A binder for this site has to suit two kinds of chemistry at once. The target, a RelE/ParE family toxin from Pandoraea, presents helices and a short strand on which aromatic and aliphatic side chains lie among arginines, serines and amides. Covering the greasy groups can pay, but any polar group buried with them needs a partner to replace the water it loses.

Target sequence: MIPIVWTRRAANERYDAYRYLLPKTAAAPGRQSREISAQVLWLQRYPNLGRRGRVMGTREFLIRRTPYLAIYRHRADLSRNEIMRFLHGAQLWH

Starting design, an 88-residue minibinder: MKESEFLKYIKGQLDDLIEQAENAKDEDKKEDVKDLKEFIDSVGGKSEKEQKEVFKKAAKKAKKLGKKYDSYFLYFYRILKLYLKINQ

All structures and outcomes here are computed predictions, untested by experiment. Substitutions are always in the binder, and each mutant is compared with the baseline, the best design up to that point.

## Positions 9, 71 and 72

Should Y9M, S71M and Y72D together be avoided?

Yes, predicted binding drops sharply. In the baseline, Y9 lies against target Y18, P29, G30 and S33, S71 hydrogen-bonds to the backbone of target W6 and R8, and Y72 rests on that same tryptophan. The mutant cannot be placed reliably on the target, and no single substitution can yet be blamed.

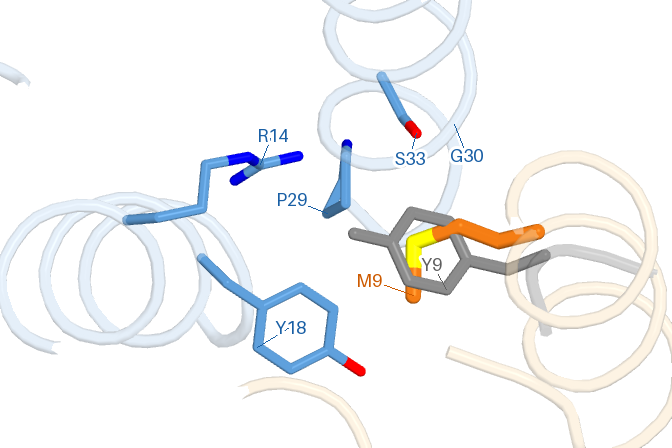
Y9M overlaid on the earlier pose near target Y18, P29 and S33, with the old side chain gray, the new one orange and target residues blue. Only one of the repeated predictions is pictured each time, with dashes for its possible hydrogen bonds; the description keeps to bonds found in a majority of the models.

## Position 72

I'm planning to introduce Y72D alone. What happens to binding?

Predicted binding decreases steeply. The ring that met target W6 gives way to a small, charged carboxylate, probably a poor neighbor for an indole, and no dependable pose remains. This substitution alone could account for the previous result.

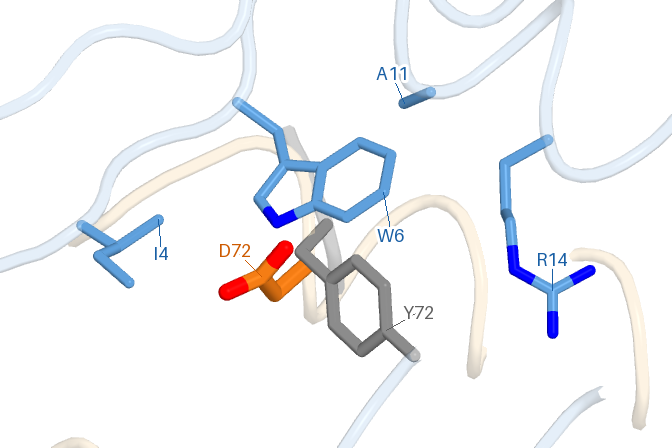
Y72D overlaid on the earlier pose beside target W6, A11 and R14.

## Positions 9, 13 and 71

Would a mutant with Y9M, Q13L and S71M lose grip on the target?

No, its predicted grip tightens. M9 keeps the tyrosine's contacts except target P29, L13 touches target S33 without the former hydrogen bond, and M71 trades backbone hydrogen bonds for contact with target T7 and R8. Binder L82 and I86 also reach target R19 and L22, respectively. Broader nonpolar contact may explain the gain, and all three substitutions enter the baseline.

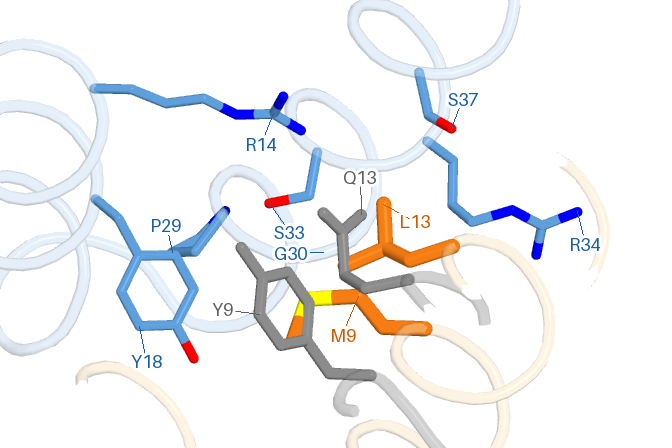
Y9M and Q13L with target Y18, G30, S33 and S37.

## Positions 23, 24 and 79

In the model, do N23F, A24Y and I79M tighten or loosen the complex?

They loosen it greatly. N23 had hydrogen-bonded to target M1 and Q44, A24 sat against target P3, and I79 met target Y15 and Y18. No convincing arrangement is found for the mutant. Two new rings may crowd the end of the binder's first helix, though I79M could also matter.

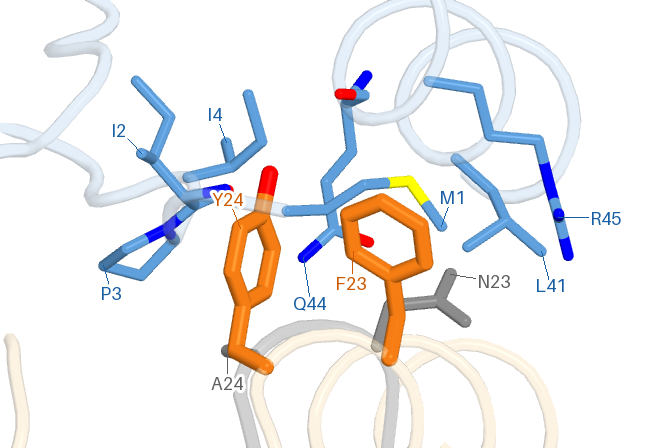
N23F and A24Y overlaid on the earlier pose near target M1, P3 and Q44.

## Positions 71, 72 and 75

Should I avoid combining M71L, Y72D and Y75W?

Yes, computed binding falls heavily. These positions touched target W6, T7, R8, R14 and Y15, and the mutant's placement is now uncertain. Since Y72D did this unaided earlier, we learn little about the leucine or the tryptophan.

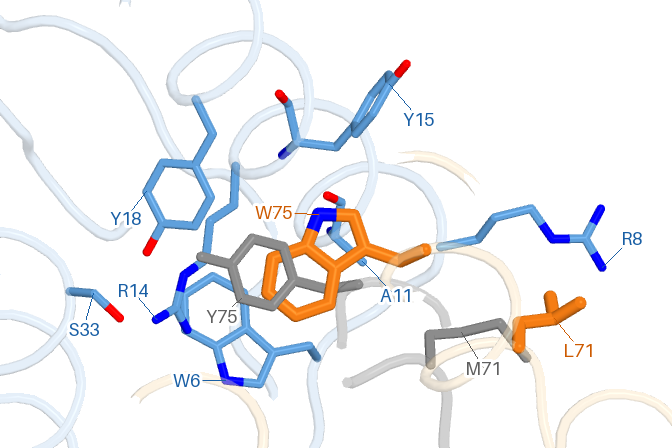
Y75W and M71L near target W6, R8, R14 and Y15.

## Positions 8, 9 and 20

What happens to binding if I introduce K8L, M9F and Q20M?

It is expected to decrease a great deal. F9 touches the same residues as M9, while L8 gives up a faint contact with target R34. M20 stays on target L41 but loses target Q44, and binder N23 loses its backbone bond to target M1. A loosened end of the first helix is one plausible cause.

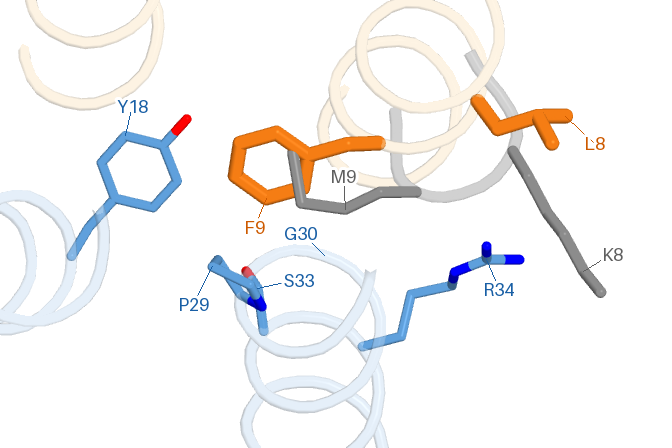
M9F and K8L with target Y18, G30, S33 and R34.

## Positions 8, 9 and 82

With K8D, M9W and L82V, would the binder lose grip?

Yes, its modelled grip loosens drastically, leaving no trustworthy pose. K8 only grazed target R34, but M9 met target Y18, G30 and S33, and L82 spanned target Y15, Y18, R19 and L22. Tryptophan may be too bulky for the former patch, or valine too short for the latter.

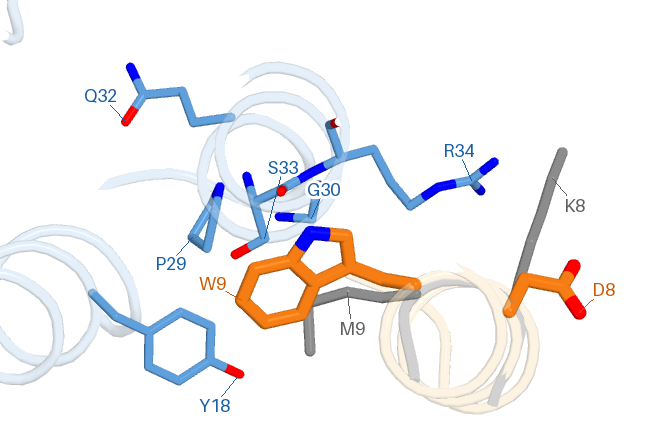
M9W and K8D overlaid on the earlier pose near target Y18, S33 and R34.

## Position 70

Does D70A tighten or loosen the modelled complex?

It loosens it severely, and the binder has no settled position. D70 lies in a loop and touches only target V5, which hardly explains so large an effect. Aspartates just before a helix often stabilize its first turn, so this one may support the binder's fourth helix.

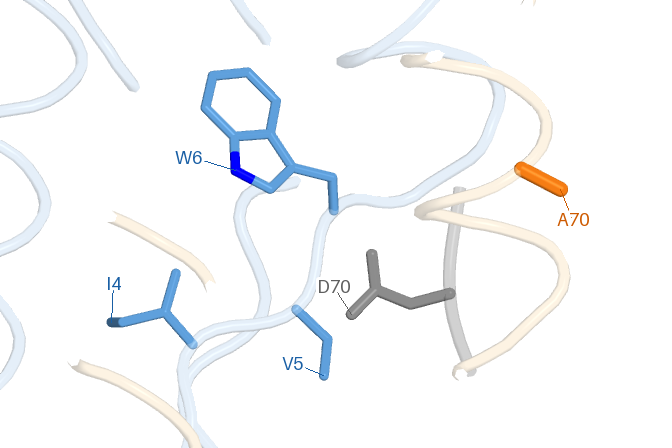
D70A overlaid on the earlier pose beside target I4, V5 and W6.

## Positions 13, 19 and 25

Should L13Q, E19K and K25G be avoided as a set?

No, they boost predicted binding. The restored Q13 touches target S37 as well as S33, K19 meets target L41 as the glutamate did, and loop position 25 stays clear of the target. Binder Y75 regains a hydrogen bond to target R14, while binder I86 leaves target L22. Glutamine may suit the serines better than leucine, but its share is not isolated. This mutant becomes the baseline.

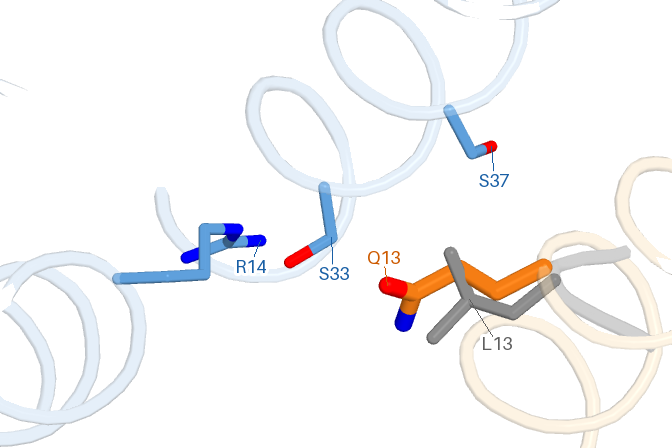
L13Q with target R14, S33 and S37.

## Position 28

Suppose I introduce D28E. What happens to binding?

Predicted binding stays about where it is. Neither acid makes lasting contact with the target from this spot in the second helix, and the charge is conserved. The baseline keeps D28.

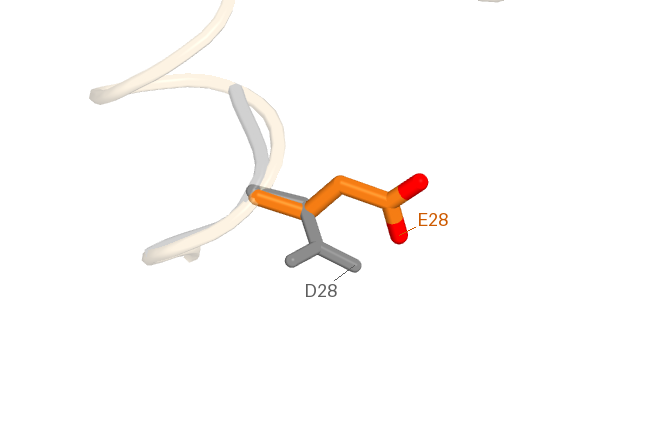
D28E, with no target residue near enough to draw.

## Positions 72, 75 and 78

If Y72K, Y75N and R78V were made together, would the grip slip?

Yes, the predicted grip becomes far weaker, and no credible pose emerges. The mutant removes the ring beside target W6, the ring against target R14 and Y15, and the arginine that hydrogen-bonds to target N12. That probably strips too much from one face of the fourth helix.

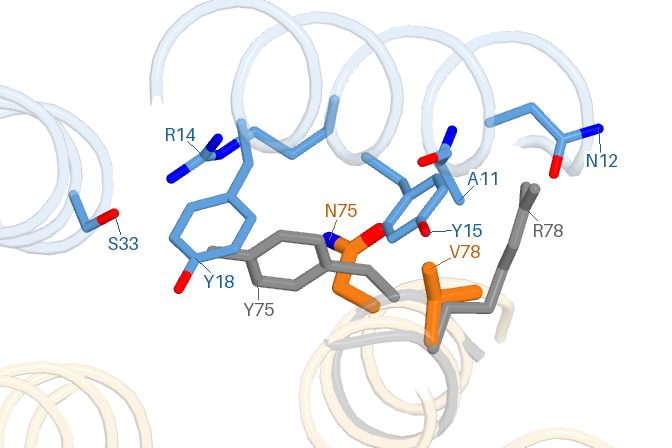
Y75N and R78V overlaid on the earlier pose near target N12, R14 and Y15.

## Another residue at 72

In the model, does Y72F tighten or loosen the complex?

It tightens it, and F72 joins the baseline. The new ring only brushes target W6 and R14, but binder M71 now reaches target W6 and binder L74 reaches target R8. Binder Q13 leaves target S33, and binder Y75 loses its hydrogen bond to target R14. Keeping the ring while dropping the hydroxyl may let the neighbors settle closer, whereas aspartate removed the ring altogether.

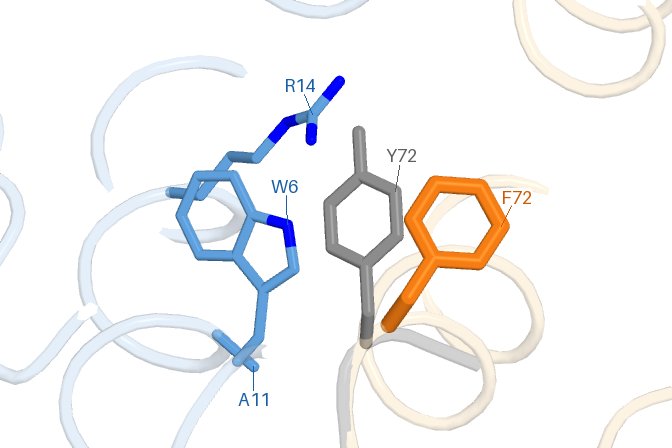
Y72F with target W6, A11 and R14.

## Positions 9, 71 and 74

Is the combination of M9Y, M71Q and L74F one to avoid?

Yes, expected binding drops a long way. Y9 keeps the methionine's contacts and adds a hydrogen bond to target S33, and Q71 still touches target W6, T7 and R8. F74, however, loses target R8. That loss or the more polar residue at 71 may contribute, but the contacts explain the size of the drop poorly.

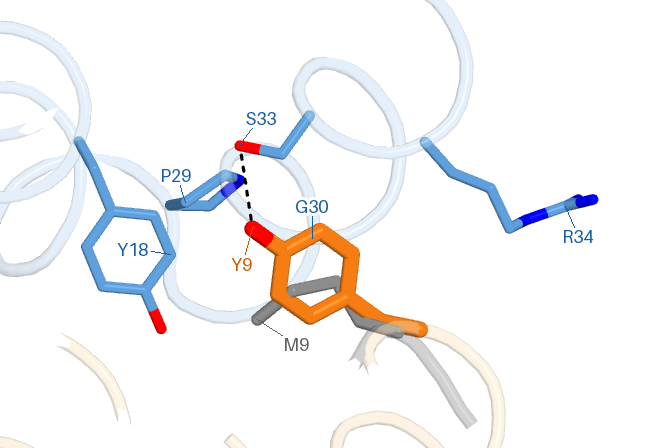
M9Y with target Y18, G30 and S33.

## Position 78

I plan to introduce R78F. How does binding respond?

Computed binding decreases sharply. Phenylalanine still lies against target Y15 but cannot hydrogen-bond to target N12. New contacts from binder Q13 and Y75 to target S33 do not compensate. The position seems to need a polar tip as well as a stem that can lie along a ring.

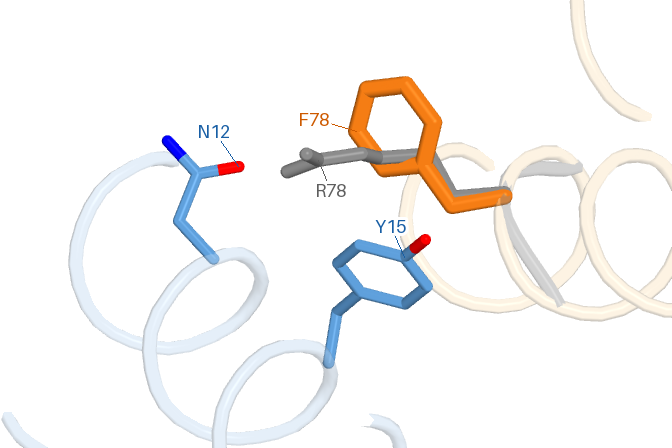
R78F with target N12 and Y15.

## Position 71

Would the M71G mutant lose its hold?

No, its predicted hold is about the same. The methionine's contacts with target W6, T7 and R8 give way to a backbone-to-backbone hydrogen bond with target W6, like the one the original serine made. The two ways of meeting this strand appear roughly equivalent, and the baseline retains M71.

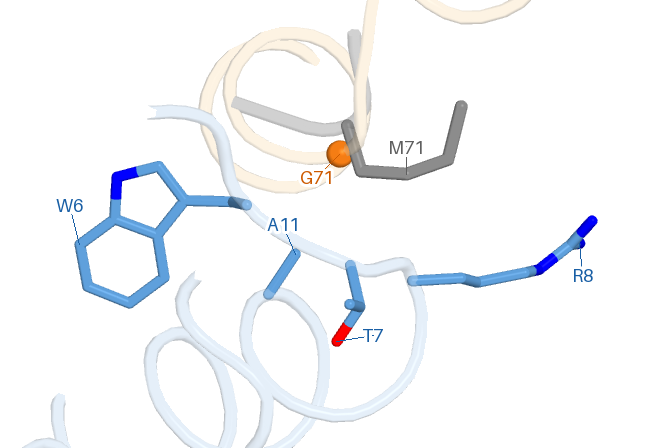
M71G with target W6, T7 and R8.

## Positions 24, 78 and 82

Do A24F, R78Q and L82Y make the modelled complex tighter or looser?

Much looser. F24 extends from target P3 to M1, I2 and Q44, Q78 preserves the bond to target N12, and Y82 keeps the leucine's partners except target Y18. Meanwhile binder D16 loses its hydrogen bonds to target S37 and A38. The larger rings may shift the binder, outweighing the contacts gained.

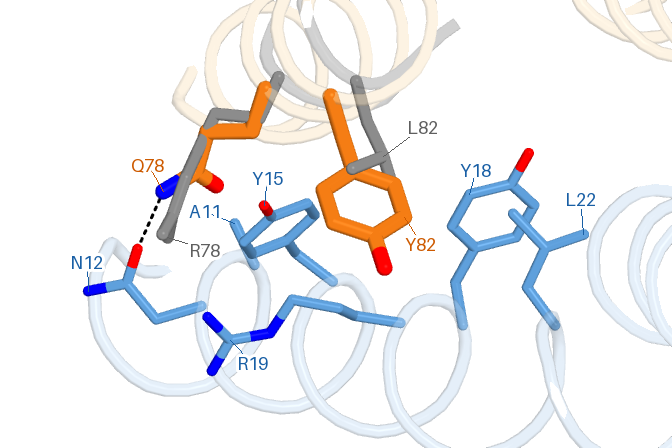
L82Y and R78Q with target N12, Y15, Y18 and L22.

## Positions 13, 23 and 82

Should Q13D, N23L and L82E be avoided?

Yes, predicted binding drops, though less steeply than with the previous mutant. D13 trades target R14 and S37 for a hydrogen bond to S33 and a salt bridge to R34, an arginine that binder D16 also engages. L23 keeps the backbone bond to target M1 but loses target Q44. E82 hydrogen-bonds to target Y15 while giving up target Y18 and R19. The new polar pairings apparently do not repay these losses.

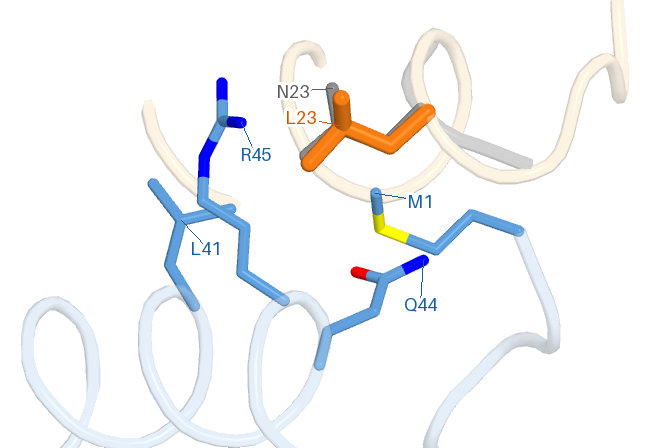
N23L with target M1, Q44 and R45.

## Positions 16, 20 and 23

What becomes of binding if I introduce D16E, Q20A and N23S?

It is predicted to decrease greatly. E16 touches target S37 and A38 without hydrogen-bonding to either. A20 retains a backbone bond to target Q44 but no longer reaches target L41, and S23 loses the bonds to target M1 and Q44. These polar contacts probably depend on side-chain length.

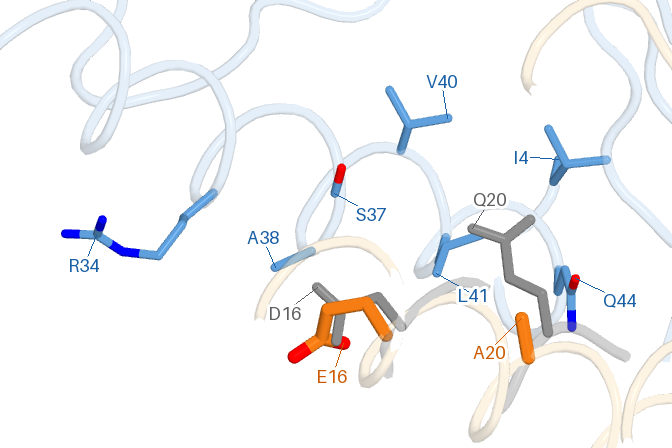
D16E and Q20A with target S37, A38, L41 and Q44.

## Positions 19, 71 and 82

If K19Y, M71S and L82K were combined, would the binder lose grip?

Yes, the expected grip loosens greatly, and the pose is unresolved. K19 had touched target L41, and M71 target W6, T7 and R8. Serine served at 71 in the starting design, so suspicion falls more on the new ring at 19 or on K82, which brings a positive charge to the leucine's patch beside target R19.

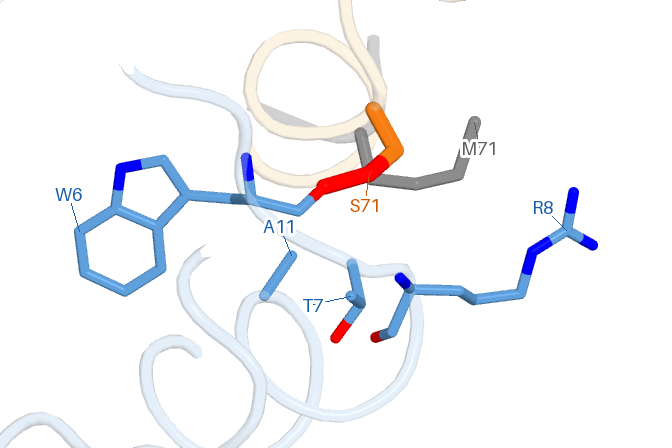
M71S with target W6, T7 and R8.

## What the target asks of a binder

The best design is the baseline reached with Y72F, which also carries Y9M, E19K, K25G and S71M. It is predicted to bind far better than the starting design, with a confidently modelled interface.

Final sequence: MKESEFLKMIKGQLDDLIKQAENAGDEDKKEDVKDLKEFIDSVGGKSEKEQKEVFKKAAKKAKKLGKKYDMFFLYFYRILKLYLKINQ

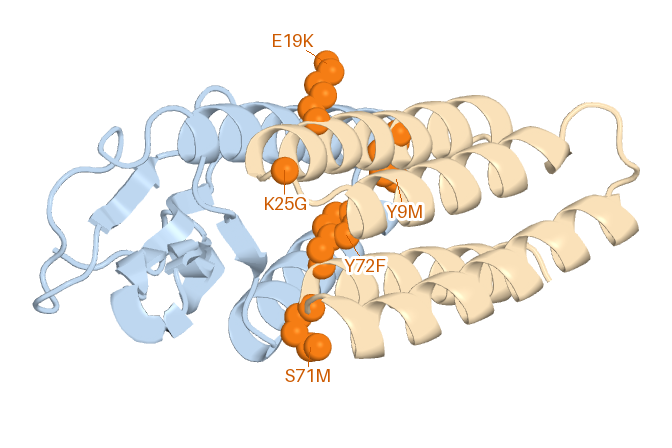
The final complex, with the target pale blue, the binder pale orange and side chains that differ from the start as orange spheres.

The predictions favor two binder helices with different jobs. On the first, M9 covers target Y18, G30 and S33, while polar side chains supply hydrogen bonds: Q13 to target R14, D16 to target S37 and A38, and Q20 and N23 to target Q44. A small A24 sits by target P3. Support for these choices comes from combined substitutions, so their individual weights are uncertain.

On the fourth helix, the predictions favor aromatic and aliphatic side chains, with Y75, I79 and L82 covering the area around target Y15 and Y18. Single substitutions give the clearest guidance: keep aspartate at 70 in the preceding loop, prefer phenylalanine to tyrosine at 72, and keep R78, which reaches both target N12 and Y15. Position 71 accepts either methionine or glycine.

They argue against aspartate at 72, alanine at 70 and phenylalanine at 78 and, more tentatively, against bulky rings at 9 and 24 or any departure from a leucine-like side chain at 82. An added contact or salt bridge does not by itself promise better predicted binding.